Q: What surface of the target does the binder cover?

A: The target is a GCN5-related N-acetyltransferase from the Terrabacteria group. The binder, an 80-residue minibinder, covers a patch of loops and helix ends where acidic and basic side chains flank a pair of phenylalanines. All structures and effects on binding described here come from computation, not from experiment.

Q: These are the two sequences.

Target: MKIYYDHGKLKIRSMLEGDAQAIIEVFQSYGWNNKIETYLGYFRDQETDIRNVYIAEYDDKIAGYCTLLFDAQSGPWKKEGKPEISDLRVFDAYQQKGIGNILLDVIEKDVARFSDEITLAVGLHYGYGNAQRLYVKRGYVPDGSGVWYNSEVLEQYAECCNDDSLVLYMNKKLR

Starting binder: SYFSRFLPLVQEIGGRFLAELDATGLSEAEKEALRERLRQIKATYRDEVTLETTEAEAQASAAEFLRRMAELFADLRAAA

This is the structural model for those sequences.
Amino acid sequence: MKIYYDHGKLKIRSMLEGDAQAIIEVFQSYGWNNKIETYLGYFRDQETDIRNVYIAEYDDKIAGYCTLLFDAQSGPWKKEGKPEISDLRVFDAYQQKGIGNILLDVIEKDVARFSDEITLAVGLHYGYGNAQRLYVKRGYVPDGSGVWYNSEVLEQYAECCNDDSLVLYMNKKLR
Amino acid sequence: SYFSRFLPLVQEIGGRFLAELDATGLSEAEKEALRERLRQIKATYRDEVTLETTEAEAQASAAEFLRRMAELFADLRAAA
Repeated sequence: MKIYYDHGKLKIRSMLEGDAQAIIEVFQSYGWNNKIETYLGYFRDQETDIRNVYIAEYDDKIAGYCTLLFDAQSGPWKKEGKPEISDLRVFDAYQQKGIGNILLDVIEKDVARFSDEITLAVGLHYGYGNAQRLYVKRGYVPDGSGVWYNSEVLEQYAECCNDDSLVLYMNKKLR
Repeated sequence: SYFSRFLPLVQEIGGRFLAELDATGLSEAEKEALRERLRQIKATYRDEVTLETTEAEAQASAAEFLRRMAELFADLRAAA
């Protein structure tokens, strides 16, 4: 287990196998039926060096998480060795405590050791509004390729569903 | 660079070890002890290979990683 940050009530650490179940239980307490397979997959990816997973604990309880893919698998940097932030989540009870910013501070510092830049895809529907604001305030900018849907550039005038597959790719130089 | 040199090697060799480990009849406690040794080997060399690392240093880190992995594979096969 790696500790990335430990100050006050907040700790950020690498994922443990038991975290998959703990995360599901937090989602269930908010009425969400997220599949445990997603989080078991994050743990396996961490174990096989496909992904780093950053677990935020506040007062010894899971408060959020974020993952980093070492090599983006979709979008404009597909398979070019560009690290991608994926699945930033701060649970509702722990919002407005700066946890999202501290997670990104930790991740950007960790990535700067081995990459000149960091990337992400942010969803466009209103559920991503706070994340969109956070990334812009931190200096992430769109890459210029426009909107993507289902891993392809969405053509002007094309129809799509306003779901989690509708994204904007952004990047930030770390040096 | 980290992505073009070290990370693919760690992913390939680490993945081979985990696949071989999972195929053994070792107890879950023995398997977890060996997974922890793999994590320690990977952590030591992952954190040392940075944008500041020279080509010679990156090659030396990769060589030492492979040496430590050869020892770990030998211990797995002896225990199995």

Each variant is compared with the reference, the best design up to that point. What does R39F do to the starting binder?

A: Arg39, in the binder's second helix, lies against the target's Glu47 and forms a salt bridge with it. With phenylalanine there, predicted affinity is higher, and this variant becomes the reference. The ring rests on the target's Met1, Lys2 and Ser14. Glu47 finds new partners in the binder's Leu18 and Arg35, while the binder's Glu36 hydrogen-bonds to the Met1 backbone. The gain probably comes from covering more surface while Glu47 stays paired.

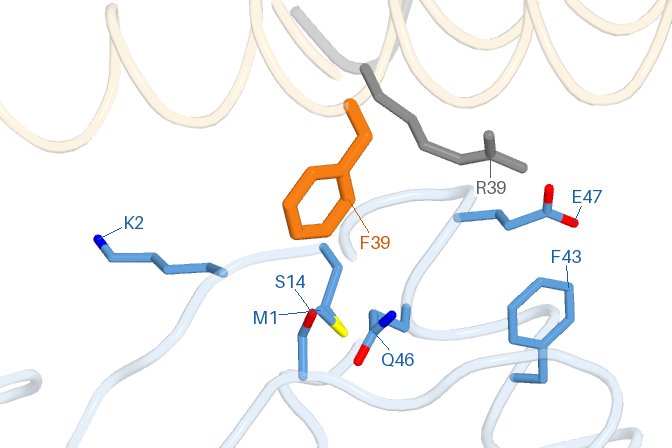
R39F, with the old side chain in gray, the new one in orange and target residues, including Met1, Lys2, Ser14 and Glu47, in blue. In every panel, a dashed line is a polar contact in that particular model; a bond that most other predictions lack is treated as absent in the text.

Q: What about R46H, further along that helix?

A: The binder's Arg46 touches the target's Asp49 and Phe70, forms a salt bridge with Asp49 and makes a backbone hydrogen bond with Arg113. The substitution is predicted to be severely damaging, and no reliable binding pose emerges. Histidine is shorter and mostly uncharged, so it probably cannot link these partners.

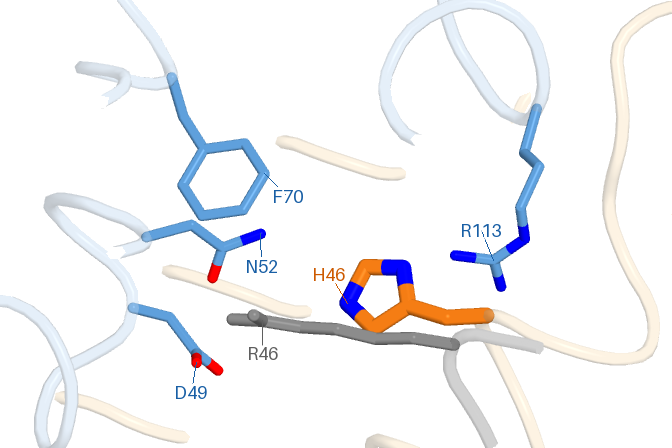
R46H with the target's Asp49, Asn52, Phe70 and Arg113.

Q: How does T50I fare?

A: Thr50, in the binder loop after the second helix, leans on the target's Arg113. Predicted affinity is much lower with isoleucine, and the binder's placement becomes uncertain. Both residues are beta-branched, so the added bulk or the missing hydroxyl may be responsible.

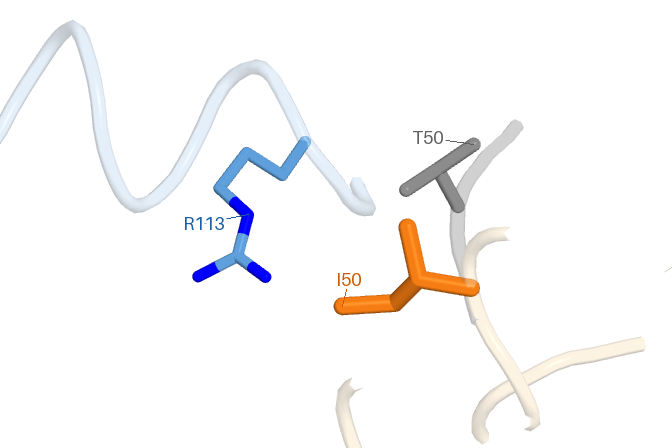
T50I beside the target's Arg113.

Q: And its neighbor, with L51Y?

A: The binder's Leu51 makes a backbone-to-backbone hydrogen bond with the target's Arg113 and nestles against Phe114, Ser115, Asp116 and Arg175. Tyrosine is computed to be strongly unfavorable. The hydrogen bond survives, but of the other contacts only Arg175 remains, and the binder's Glu52 loses its salt bridge to that arginine. A long, flat ring seems a poor fit for this niche.

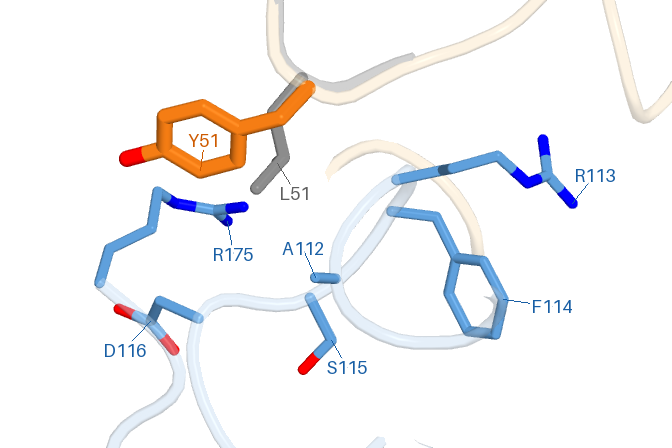
L51Y among the target's Arg113, Phe114, Ser115, Asp116 and Arg175.

Q: What happens with R46A?

A: This takes away the binder arginine that reaches the target's Asp49, Phe70 and Arg113. Predicted affinity is far lower, with no dependable model of the complex. A methyl group offers neither charge nor reach, which suggests that histidine's difficulty is more than an awkward ring.

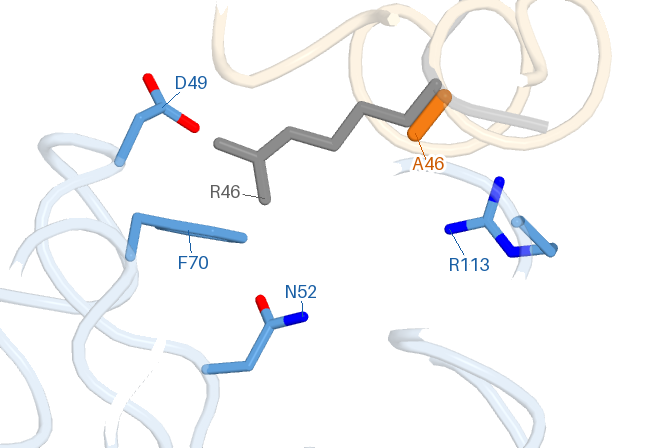
R46A laid onto the reference pose, with the target's Asp49, Asn52, Phe70 and Arg113.

Q: What does V10K do in the first helix?

A: The binder's Val10 sits against the target's Asp49. Lysine is computed to be unfavorable, although it keeps that contact and adds a salt bridge to Asp49. The binder's Arg46 now leaves Asp49 and Phe70, bonds instead with the target's Tyr4 and Asp110, and comes close to the like-charged Arg113. The lysine appears to compete for the aspartate, so one new ion pair displaces a better arrangement.

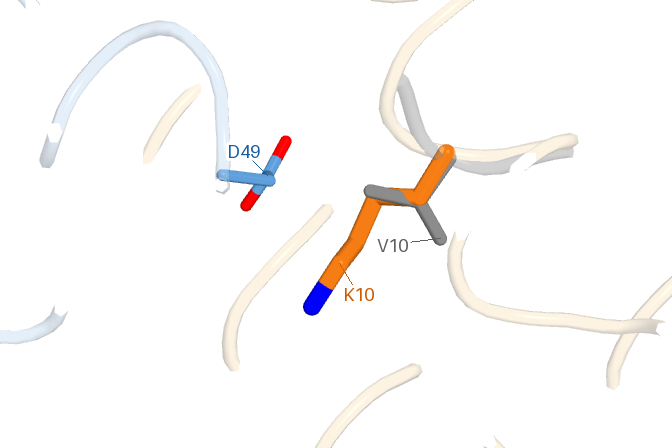
V10K next to the target's Asp49.

Q: How about R46S?

A: Serine replaces the binder arginine that contacts the target's Asp49, Phe70 and Arg113. This is predicted to be highly damaging, and the binder has no well-defined position. A small polar group apparently does no better than histidine or alanine. All three results point to a need for length and positive charge, though they do not separate the two.

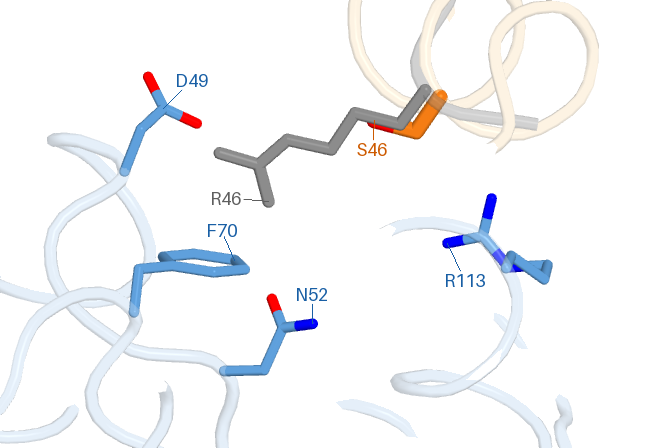
R46S laid onto the reference pose, with the target's Asp49, Asn52, Phe70 and Arg113.

Q: And L51A?

A: The binder's leucine lies among the target's Phe114, Ser115, Asp116 and Arg175, its backbone bonded to Arg113. With alanine, predicted affinity is much lower. Only the backbone bond remains, and the binder's Glu52 again parts from Arg175. Since larger and smaller residues both lose packing, the niche probably selects for leucine's size and shape.

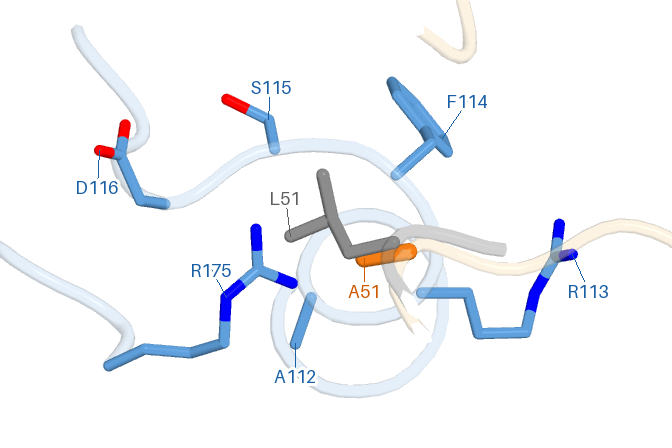
L51A with the target's Arg113, Phe114, Ser115, Asp116 and Arg175.

Q: What is the effect of D47E?

A: Asp47, in the binder's second helix, forms a salt bridge with the target's Lys2. Glutamate is predicted to be tolerated, without a clear gain, so the reference keeps aspartate. The salt bridge persists, presumably because the flexible lysine can accommodate an extra methylene in its partner.

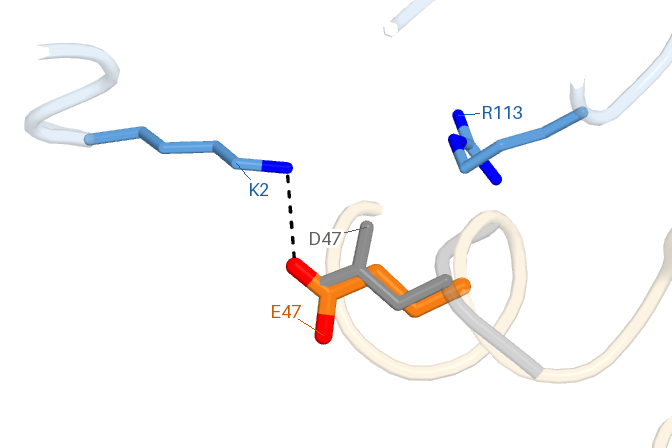
D47E near the target's Lys2 and Arg113.

Q: What about S1I, at the binder's N-terminus?

A: Ser1 has no consistent contact with the target. Predicted affinity is about the same with isoleucine, and the substitution is not kept. The new side chain finds no lasting partner either, which likely explains the result. The binder's Arg46 loses its packing against the target's Asp49 but retains the salt bridge.

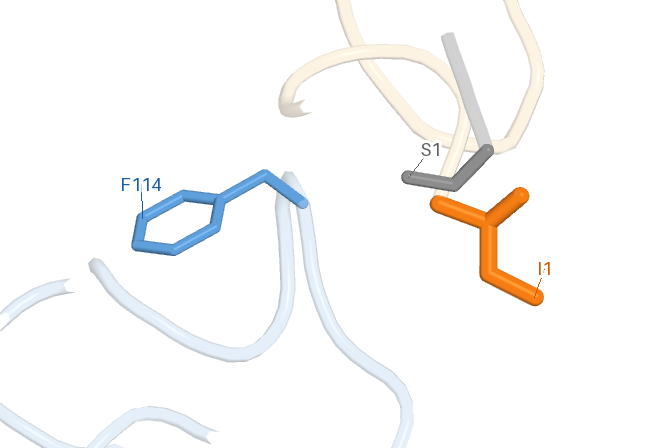
S1I with the target's Phe114.

Q: How does E36K turn out?

A: Glu36, in the binder's second helix, hydrogen-bonds to the backbone of the target's Met1. Reversing the charge is computed to be very unfavorable, leaving no trustworthy pose. Lysine cannot accept a hydrogen bond with its side chain, and it may be repelled by the target's positive N-terminus and Lys2.

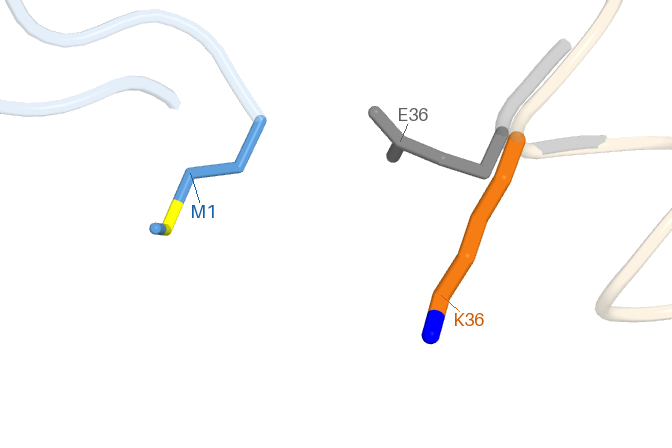
E36K beside the target's Met1.

Q: And A43Q, in the same helix?

A: The binder's Ala43 makes no regular contact with the target. Glutamine is predicted to be advantageous, and R39F/A43Q becomes the reference. Gln43 lies against the target's Lys2, while the binder's Arg46 gives up its packing on Asp49. A longer, uncharged polar side chain plausibly closes a gap that alanine leaves, without repelling the lysine.

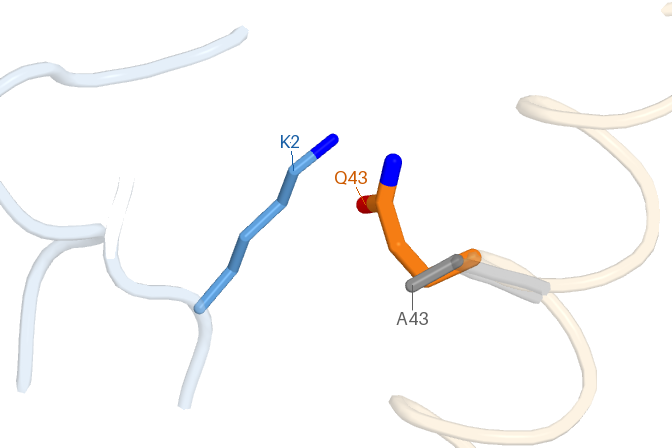
A43Q next to the target's Lys2.

Q: What does T50Q do?

A: It replaces the binder threonine that rests on the target's Arg113. Predicted affinity is far lower, and the complex cannot be modelled with confidence. Glutamine is polar and isoleucine is not, yet both are larger than threonine and lack its hydroxyl. Tight space or a role for that hydroxyl in shaping the loop would fit both results, but the contacts do not settle it.

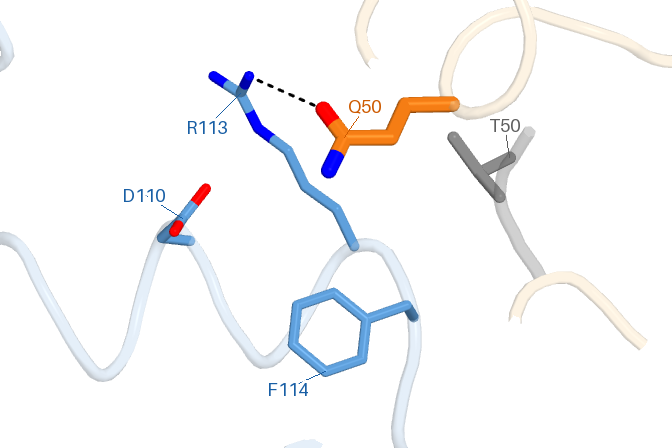
T50Q with the target's Asp110, Arg113 and Phe114.

Q: What about S4Q?

A: Ser4, in the binder's N-terminal loop, has no stable partner on the target. The substitution is computed to be neutral and is not carried forward. Glutamine makes no lasting contact either, so its extra length probably goes unused.

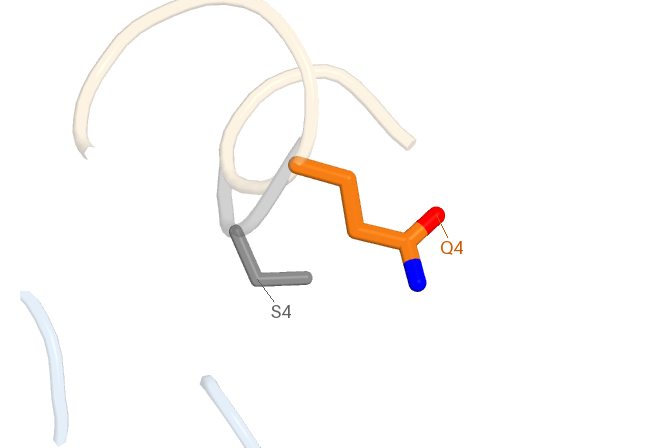
S4Q, with no target residue close enough to be drawn.

Q: And L34F?

A: Leu34 belongs to the binder's second helix and does not engage the target. Phenylalanine is predicted to be tolerated, and the reference stays as it is. The ring also remains out of contact, so this exchange of hydrophobic residues seems to leave the interface alone.

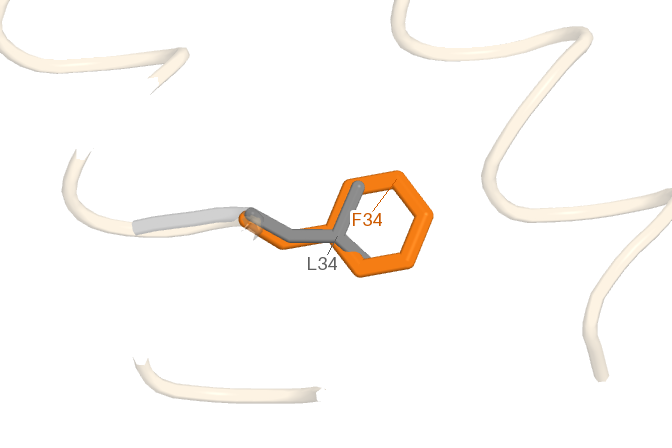
L34F, with no target residue near enough to show.

Q: How does V10I compare with the reference?

A: The binder's Val10 touches the target's Asp49. Predicted affinity is essentially unchanged with isoleucine, so valine stays. Isoleucine makes the same contact and, unlike lysine, brings no charge that could draw the aspartate away from the binder's Arg46.

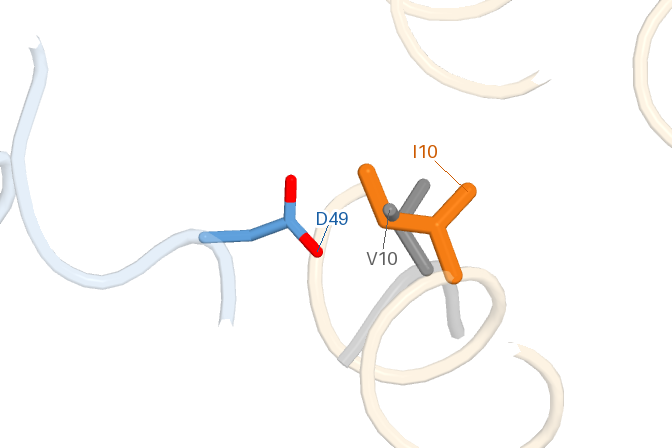
V10I against the target's Asp49.

Q: What happens with F3W?

A: Phe3, in the binder's N-terminal loop, packs against the target's Phe70 and Phe114. Tryptophan is predicted to be tolerated but no better, and it is not adopted. It keeps both contacts, reaches Gly81 and hydrogen-bonds to the Phe70 backbone. The contacts do not explain why these additions bring no predicted gain.

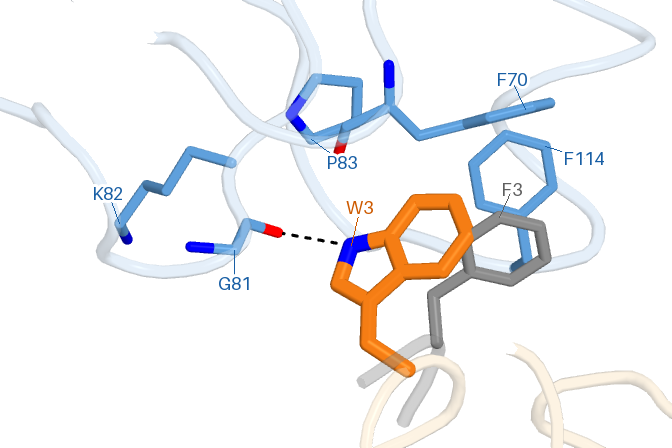
F3W among the target's Phe70, Gly81, Lys82, Pro83 and Phe114.

Q: And Y2R, next to it?

A: The binder's Tyr2 rests on the target's Phe114. With arginine, predicted affinity is higher, and the variant becomes the reference. Arg2 forms a salt bridge with the target's Asp116 and a backbone-to-backbone hydrogen bond with Glu80. The binder's Phe3 moves from Phe70 and Phe114 to Asp71, and its Phe6 takes over both aromatic partners. The loop appears to rearrange, gaining polar anchors while the target's two rings stay covered.

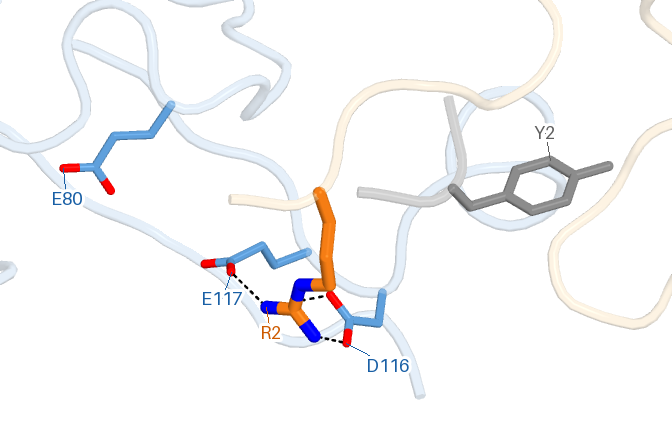
Y2R, with the old binder laid onto the new pose, near the target's Glu80, Asp116 and Glu117.

Q: Which design is best overall?

A: It is Y2R/R39F/A43Q. Its predicted affinity is much higher than that of the starting binder, and its interface is modelled with confidence.

Final binder: SRFSRFLPLVQEIGGRFLAELDATGLSEAEKEALRERLFQIKQTYRDEVTLETTEAEAQASAAEFLRRMAELFADLRAAA

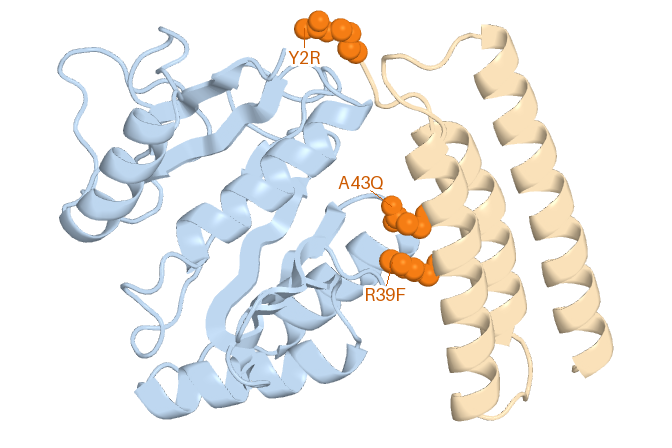
The whole final complex, with the target in pale blue, the binder in pale orange and the side chains that differ from the start as orange spheres.

Q: What does this target want from a binder?

A: The predictions favor keeping three binder residues at the heart of the interface. Arg46 supplies a long, positive side chain for the target's Asp49 and Phe70. Thr50 sets a compact, hydroxyl-bearing one against Arg113. Leu51 fits a branched hydrophobic group among Phe114, Ser115 and Arg175, and seems to help the binder's Glu52 pair with that arginine.

Around the target's Met1 and Lys2, they favor a binder with glutamate at 36, an aromatic ring at 39, glutamine at 43 and either acidic residue at 47. At the binder's N-terminal end, they favor arginine at 2 for the target's Asp116, with an aromatic residue still covering Phe70 and Phe114. Position 10 suits valine or isoleucine, while the substitutions at 1, 3, 4 and 34 make little computed difference.

The predictions argue against shortening or neutralizing the binder's Arg46, enlarging Thr50, making Leu51 much larger or smaller, or reversing the charge at 36. They also disfavor lysine at 10, where a new salt bridge to the target's Asp49 comes at the expense of an existing one.